Engineer: The target is Holliday junction resolvase: MARQALVLTNRSKQKGTEFETRITNGLIEALGNEDIERRTLSGIHDRGDIAGVKLNGQRVVIECKNVATGKVLHLPQWVEEAQTEAKNDGALVGVVIHKRAGTTDPMKQWVSMTVADLVAILTGVPQ
The starting binder is: MRIEDMSLDELYHLVSERIKAARPRGSAAALRIAREFGALMRRVDERGQEPLDEEQAEELLRILA

Co-folded model of the target and the binder:
């Protein structure tokens, strides 16, 4: 067996981060910013799952939640967590991107936030 | 491993690595890969997220060339 097949097998064992990779690739394309990247070596106090997303120079904290079909969504907890990380980071806003069944397209996945988060995006002013 | 044998998630991972590898050649090189792969995957998604067929695999190889 070629070493190339073994290398691919090792990468397959990290599938828990594959949703984050799809979102990262989608954001690179959509935002035209090749420096957006998945955070891979972060401690428990990391500022979101994807680095490099900004609105007019202000950081946007993104949490990704890859929840299997049929599992309970903990949206209030997830959104509050993203907002707290955004405040601690001095970011404009924190949002949660989470899996939508039936499509792999990163642009069709769900984004959850509160109305206050939406206002922050629309005004450029942290809430 | 052949492209046709890779899951869609494995393809996203492969392309993510190639975008990163392209960054030193300049922004345009990395973004071309992201755009062309995104267009390919949107077509795949519209057809029910099946693995790439032979023609799509050849397209991906051209994207990554």
């Amino acid at each position: 067996m070629a070493r190339q097949a073994l290398v691919l097998t090792n990468r397959s064992k990290q599938k828990g981060t594959e949703f984050e990779t799809r979102i990262t690739n989608g954001l690179i394309e959509a935002l035209g910013n090749e420096d957006i990247e998945r955070r891979t070596l972060s401690g428990i106090h990391d500022r979101g799952d994807i680095a490099g997303v900004k609105l007019n120079g202000q950081r946007v904290v993104i949490e990704c939640k890859n929840v299997a079909t049929g599992k309970v969504l903990h949206l209030p907890q997830w959104v509050e967590e993203a907002q707290t990380e955004a405040k601690n980071d001095g970011a404009l806003v924190g949002v949660v991107i989470h899996k939508r069944a039936g499509t792999t397209d990163p642009m069709k996945q769900w984004v959850s936030m509160t109305v206050a988060d939406l206002v922050a995006i629309l005004t450029g002013v942290p809430q | 491993m052949r492209i046709e044998d890779m899951s869609l998630d494995e393809l996203y991972h492969l392309v993510s690595e190639r975008i990163k590898a392209a960054r030193p050649r300049g922004s345009a090189a990395a973004l071309r890969i992201a755009r062309e792969f995104g267009a390919l995957m949107r077509r795949v998604d519209e057809r029910g997220q099946e693995p790439l067929d032979e023609e799509q695999a050849e397209e991906l190889l051209r994207i990554l060339a």

Analyst: All structures and outcomes here are model predictions, not experimental results.

Engineer: How does the binder fare with E17L/A34R, in helices 1 and 2?

Analyst: It ranks far worse than the start. Binder E17 has no steady contact, while A34 rests against target E29. The candidate cannot be placed reliably. Arginine may crowd a spot that fits alanine, but the swaps aren't separated.

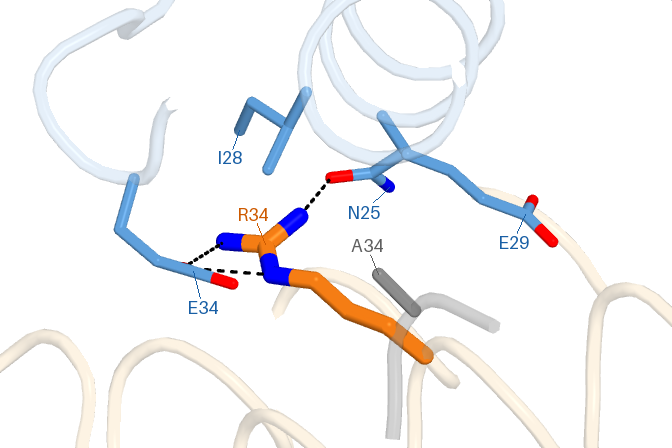
A34R near target N25, I28, E29 and E34, with the old side chain gray, the new one orange and target residues blue. The close-ups each come from a single predicted structure, whose polar contacts are dashed; a bond that most other predictions lack is treated as absent in the text.

Engineer: What about S16D/G38S, again from the start?

Analyst: That is expected to reduce affinity sharply. Binder S16 grazes target T21 and N25, and binder G38 grazes target E29. With no dependable pose afterward, added charge or bulk is only a possible cause.

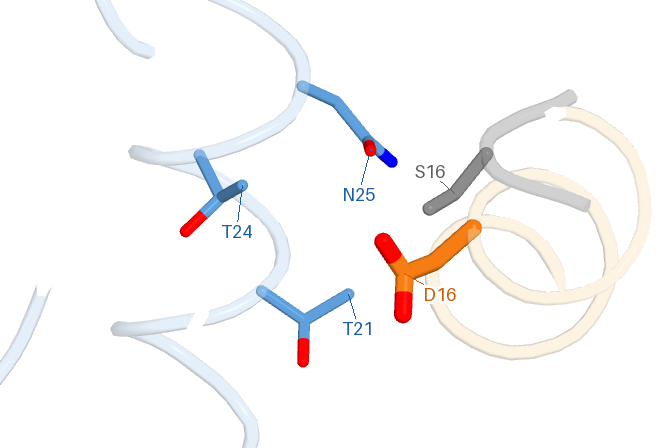
S16D beside target T21, T24 and N25.

Engineer: And the loop swaps M1D/Q49H?

Analyst: They rank worse. Binder D1 loses methionine's packing against target L8. Binder H49 keeps the hydrogen bond to target G102's backbone, adds one to T104's and packs more widely along that loop. The lost hydrophobic contact may outweigh these gains.

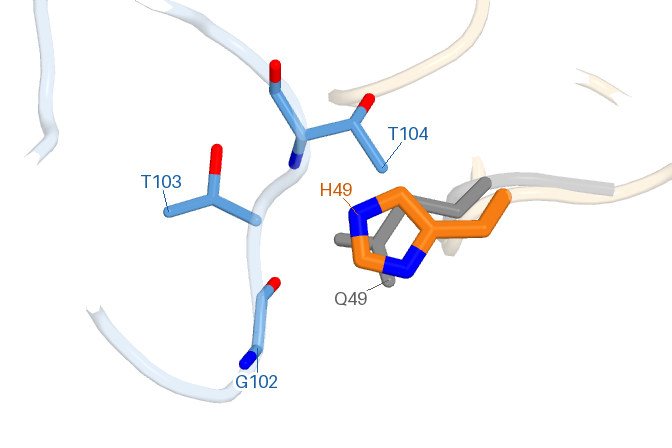
Q49H with target G102, T103 and T104.

Engineer: What does H13Q/I19T/L31M do?

Analyst: It ranks far worse. Originally, binder H13 brushes target T21, binder I19 brushes target N25 and I28, and binder L31 lies against the target's G32, N33 and E34 loop. No reliable complex emerges, so disturbed packing is just a guess.

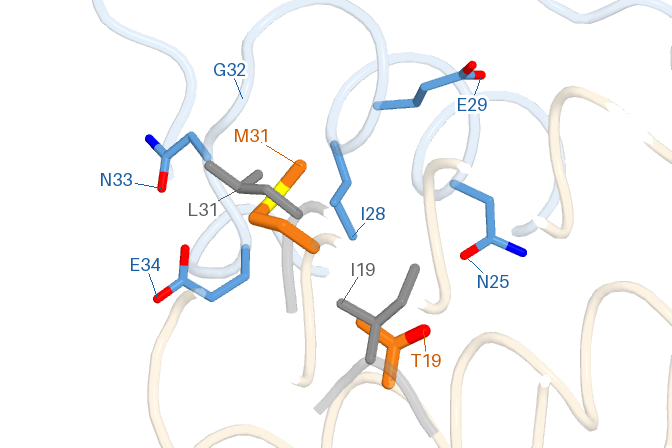
L31M and I19T near target N25, I28, E29, G32, N33 and E34.

Engineer: How about H13N/L31I/Q49G?

Analyst: A large drop in affinity is expected. Besides altering positions 13 and 31, this removes the binder glutamine that reaches target G102 and T104. The new placement is uncertain, and no single swap can be blamed.

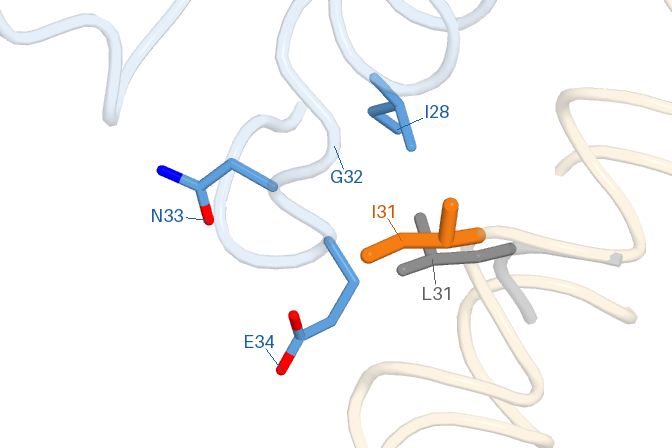
L31I beside target I28, G32, N33 and E34.

Engineer: What happens with D9Y/A39K?

Analyst: This ranks far worse, so the start remains the running best. Binder D9, in helix 1, forms a salt bridge with target R22 despite lying against the like-charged E18; binder A39 has no steady partner. The candidate lacks a trustworthy pose, perhaps because tyrosine cannot supply that bridge.

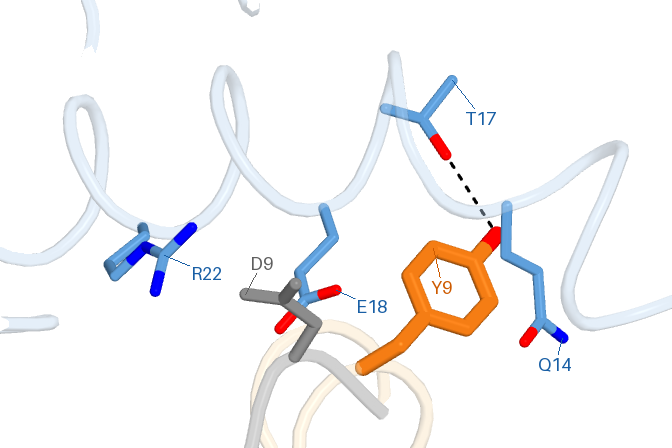
D9Y with target Q14, T17, E18 and R22.

Engineer: And H13Q/S16Y/E46D?

Analyst: It is expected to enhance affinity greatly and becomes the running best. In binder helix 1, Q13 hydrogen-bonds to target T21 and R38, where histidine only grazed T21. Binder Y16 replaces serine's glancing contacts by packing against target T21, T24 and E37 and hydrogen-bonding to R38's backbone. Binder D46, like E46, has no steady contact here.

Elsewhere, binder I19 settles against target I28, and binder R23 trades its bonds to target E34, I36 and E37 for a salt bridge with D35. The aromatic ring plausibly fills space that serine leaves empty, though the swaps share the credit.

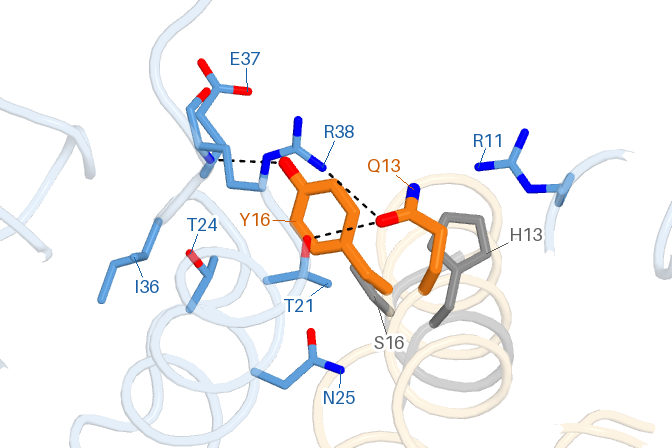
S16Y and H13Q among target R11, T21, T24, N25, I36, E37 and R38.

Engineer: Carrying those three forward, what does R23Y/R42Q give?

Analyst: A far worse ranking. Binder R23 pairs with target D35, and binder R42 with target E29. Both replacements are neutral, so lost charge pairing may explain why no convincing pose appears.

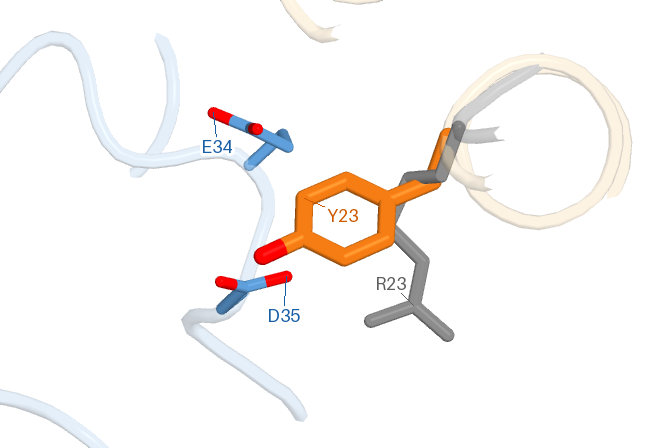
R23Y laid onto the earlier design's pose, beside target E34 and D35.

Engineer: How does E10S/A34E/G38H compare?

Analyst: It is expected to reduce affinity substantially. Binder E10 has no steady contact, but A34 and G38 both sit by target E29. The new arrangement is unresolved; glutamate could repel E29, and histidine could crowd it.

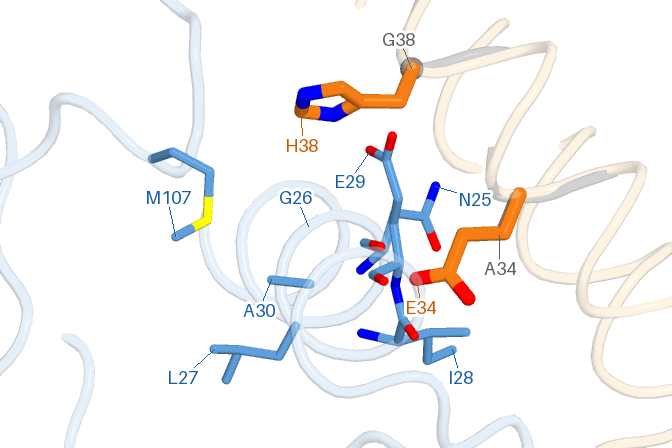
G38H and A34E laid onto the earlier pose, near target N25 through A30 and M107.

Engineer: What about M1Q/M6V/R35N?

Analyst: That candidate ranks far worse. Binder loop positions 1 and 6 lack steady contacts before and after, and position 35 still skims target E29. The binder shifts: its Q49 leaves target T104, its D45 nears the like-charged target D105, and its D46 pairs with target K108. These mixed changes don't clearly explain so large a loss.

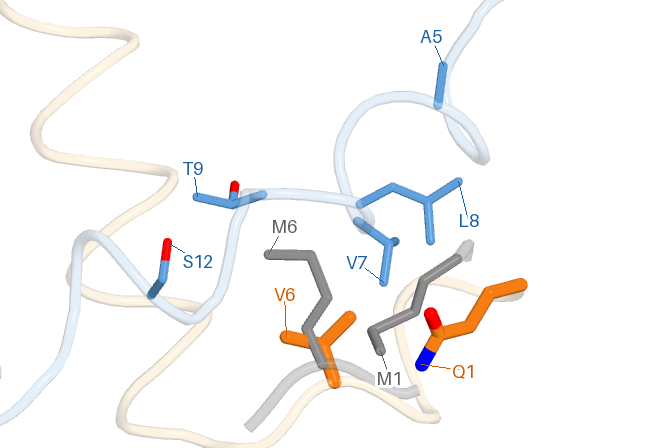
M1Q and M6V near target A5, V7, L8, T9 and S12.

Engineer: And M6W/Y12Q/F37N?

Analyst: Predicted affinity falls steeply. Binder Y12 lies against target R22 and N25; glutamine keeps the R22 contact and the backbone bond to N25, but exchanges packing on N25 for another hydrogen bond. Binder position 6 stays unengaged, and 37 still grazes target N25. As the pose moves, binder L31 loses target N33 and binder D45 loses a bond to target T104. The lost rings may help seat the helices.

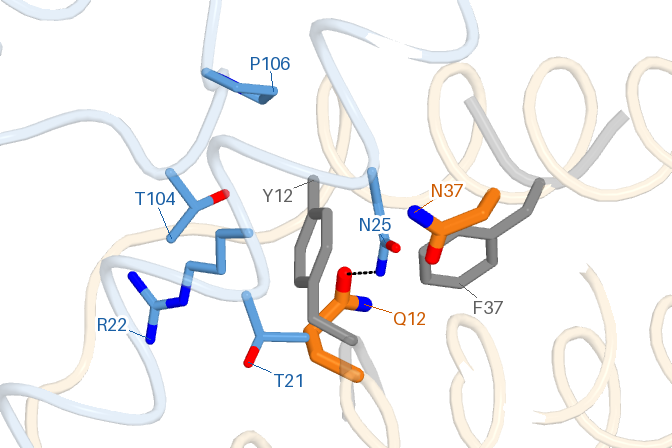
Y12Q and F37N with target T21, R22, N25, T104 and P106.

Engineer: Where does L31I/R35I/Q49R land?

Analyst: It ranks far worse. Binder I31 and I35 retain their predecessors' contacts, but R49 lets go of target T104. In the altered pose, binder R23 loses target E34 and D35, and binder S27 loses its hydrogen bond to E34. Slipping from that acidic loop may be the cost.

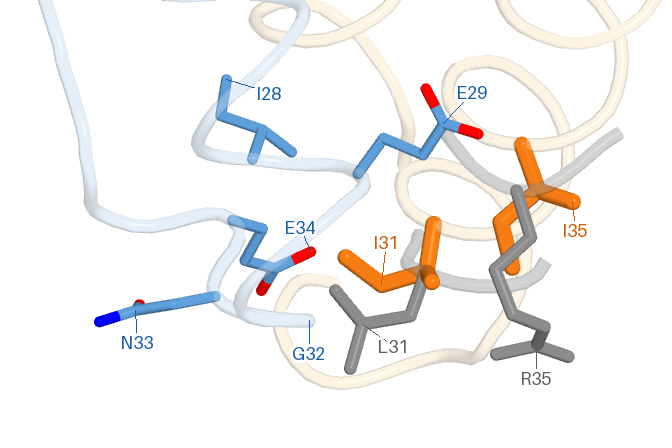
L31I and R35I beside target I28, E29, G32, N33 and E34.

Engineer: What follows from Y12T/L31Q?

Analyst: The pair is expected to reduce affinity greatly. Threonine is much smaller than the tyrosine covering target R22 and N25, and glutamine is more polar than the leucine against target G32 through E34. Both packing sites may suffer, though there is no dependable pose to inspect.

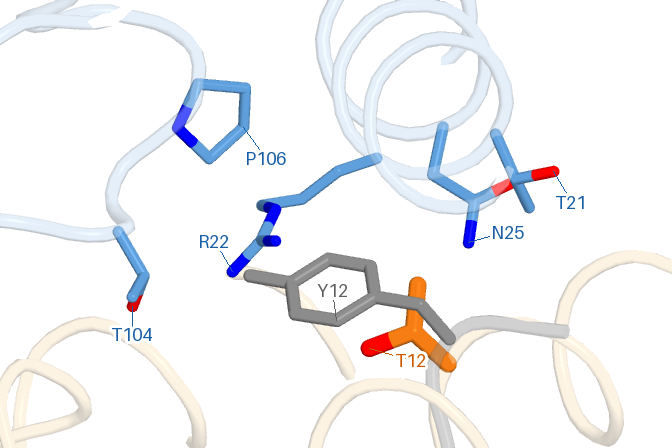
Y12T laid onto the earlier pose, with target T21, R22, N25, T104 and P106.

Engineer: How about R23K/P51S?

Analyst: It ranks better, and both swaps join the running best. Binder K23 preserves arginine's packing against target E34 and salt bridge with D35, while binder loop position 51 remains without a steady partner. Binder E10 gains packing and a salt bridge with target R11, although binder Q49 leaves target T104 and binder D45 approaches target D105. The new bridge may help, but neither swap makes it directly.

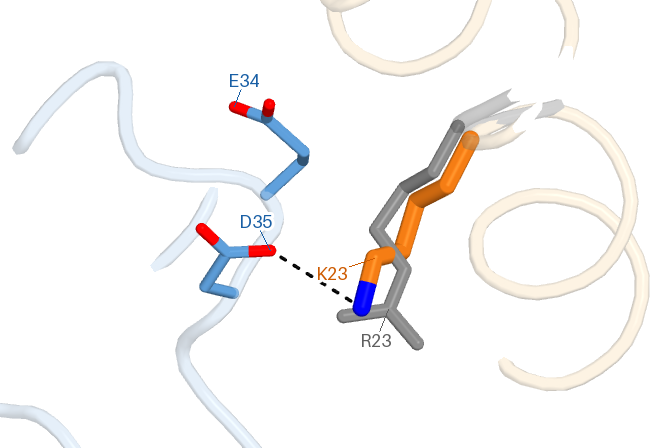
R23K beside target E34 and D35.

Engineer: From there, what does M6W/D9K do?

Analyst: It ranks far worse. Binder W6 gains contact with target V7, and binder K9 still touches target E18 but loses the R22 bridge. The pose changes, costing binder E10 its packing with target R11 and binder Y16 a contact with target I28. As with D9Y, this suggests that pairing with R22 matters.

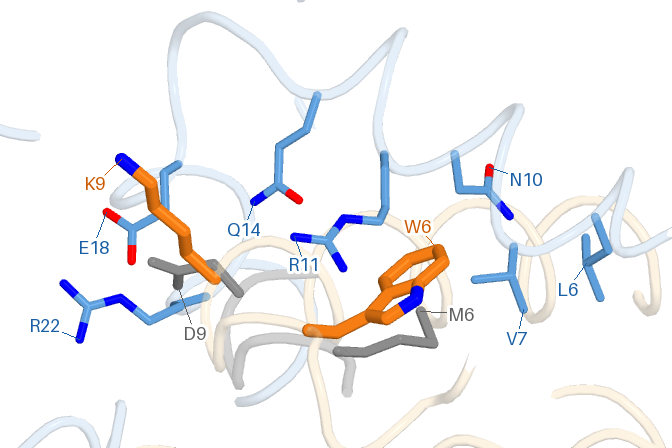
D9K and M6W among target L6, V7, N10, R11, Q14, E18 and R22.

Engineer: And I3L/A39L?

Analyst: Expected affinity is much reduced. Binder I3 brushes target L6 and binder A39 brushes target E29; neither leucine holds a steady contact. The binder moves, drawing its D9 away from target E18 and loosening its E10 from target R11. The swapped residues' faint contacts explain little.

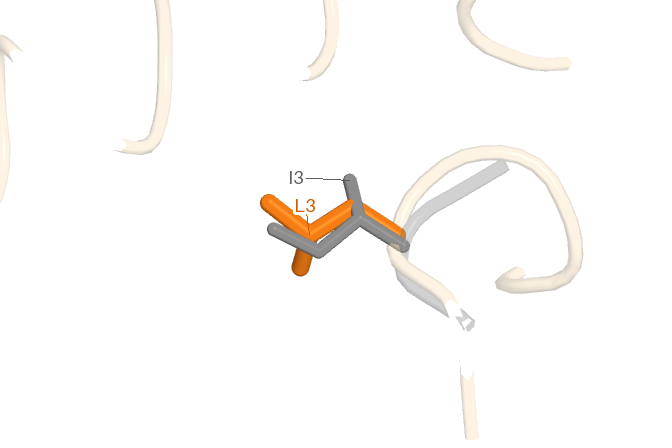
I3L with the old binder laid onto the new pose and no target residue close enough to draw.

Engineer: How does R2L/Q13Y/R35N fare?

Analyst: Worse than the running best. Binder L2 replaces a like-charge encounter with target R3 by packing against R3 and Q4, and binder position 35 still skims target E29. However, binder Y13 only grazes target T17, T21 and R38, giving up glutamine's hydrogen bond to T21, and binder E10 loses packing with target R11. Those losses may dominate.

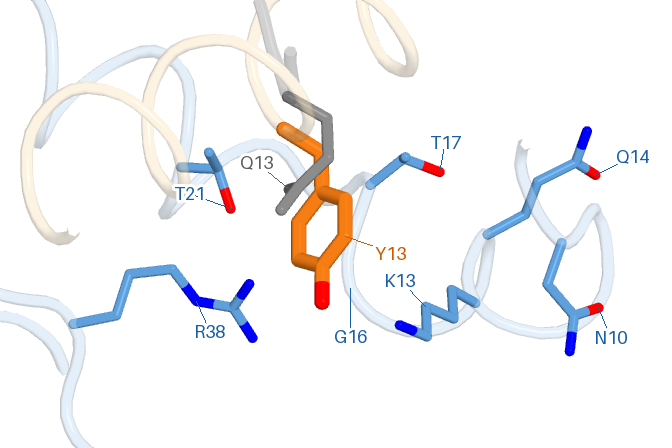
Q13Y near target N10, K13, Q14, G16, T17, T21 and R38.

Engineer: What about I3L/D45A?

Analyst: That is expected to reduce affinity. Binder L3 again loses the light touch on target L6. Binder D45, in helix 2, hydrogen-bonds to target T103 and T104 and bridges to K108, whereas alanine merely brushes T104 and D105. Those bonds seem worth the repulsion from D105, although I3L may contribute to the drop.

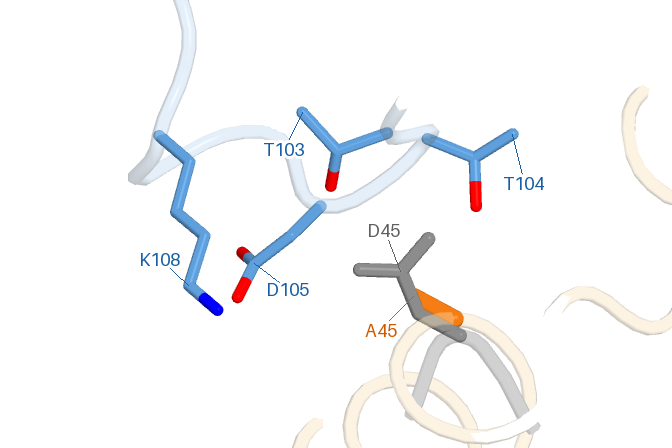
D45A with target T103, T104, D105 and K108.

Engineer: And A34E/R35Q/A39V, all in helix 2?

Analyst: It ranks far worse. All three original residues lie by target E29, with binder A34 in firmest contact. The candidate has no reliable placement. Adding an acid and removing a base beside E29 is plausibly unfavorable, but A34R also appears in a far worse candidate, so size may matter too.

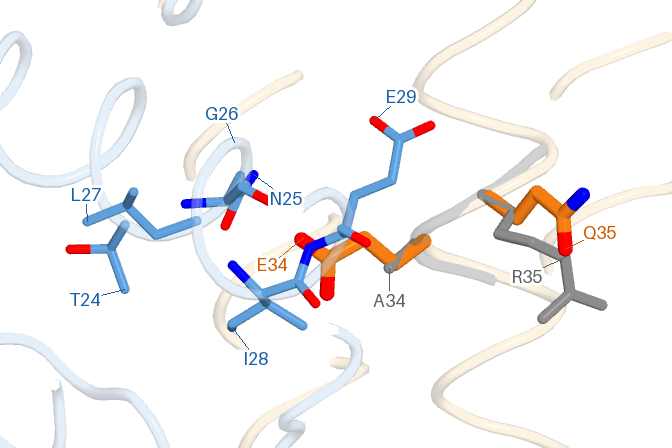
A34E and R35Q laid onto the earlier pose, near target T24 through E29.

Engineer: Which design is best overall?

Analyst: The one carrying H13Q/S16Y/R23K/E46D/P51S, which ranks far better than the start and has a confidently predicted interface. Its sequence is: MRIEDMSLDELYQLVYERIKAAKPRGSAAALRIAREFGALMRRVDDRGQESLDEEQAEELLRILA

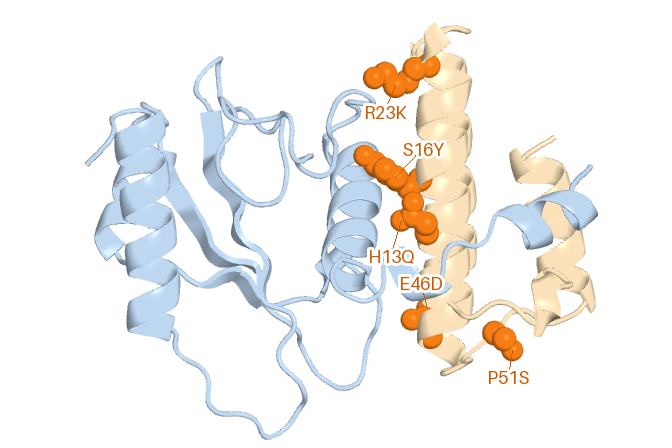
The whole final complex, with the target pale blue, the binder pale orange and side chains that differ from the start as orange spheres.

Engineer: What does this target want from a binder?

Analyst: Along binder helix 1, the predictions favor aromatic rings at 12 and 16 against the target helix around T21 to I28, a hydrogen-bonding glutamine at 13 and a hydrophobic side chain at 19. In helix 2, they favor serine at 27 and leucine at 31 against the target's E34 loop, and a small residue at 34 beside target E29.

They also favor complementary charges around that core. Binder acids at 9 and 10 meet target R22 and R11, binder bases at 23 and 42 meet target D35 and E29, and binder acids at 45 and 46 meet target K108.

They disfavor bulk or negative charge beside target E29, loss of those salt bridges, and polar replacements for the packing residues. Since every candidate combines swaps, each preference for a single position remains an inference.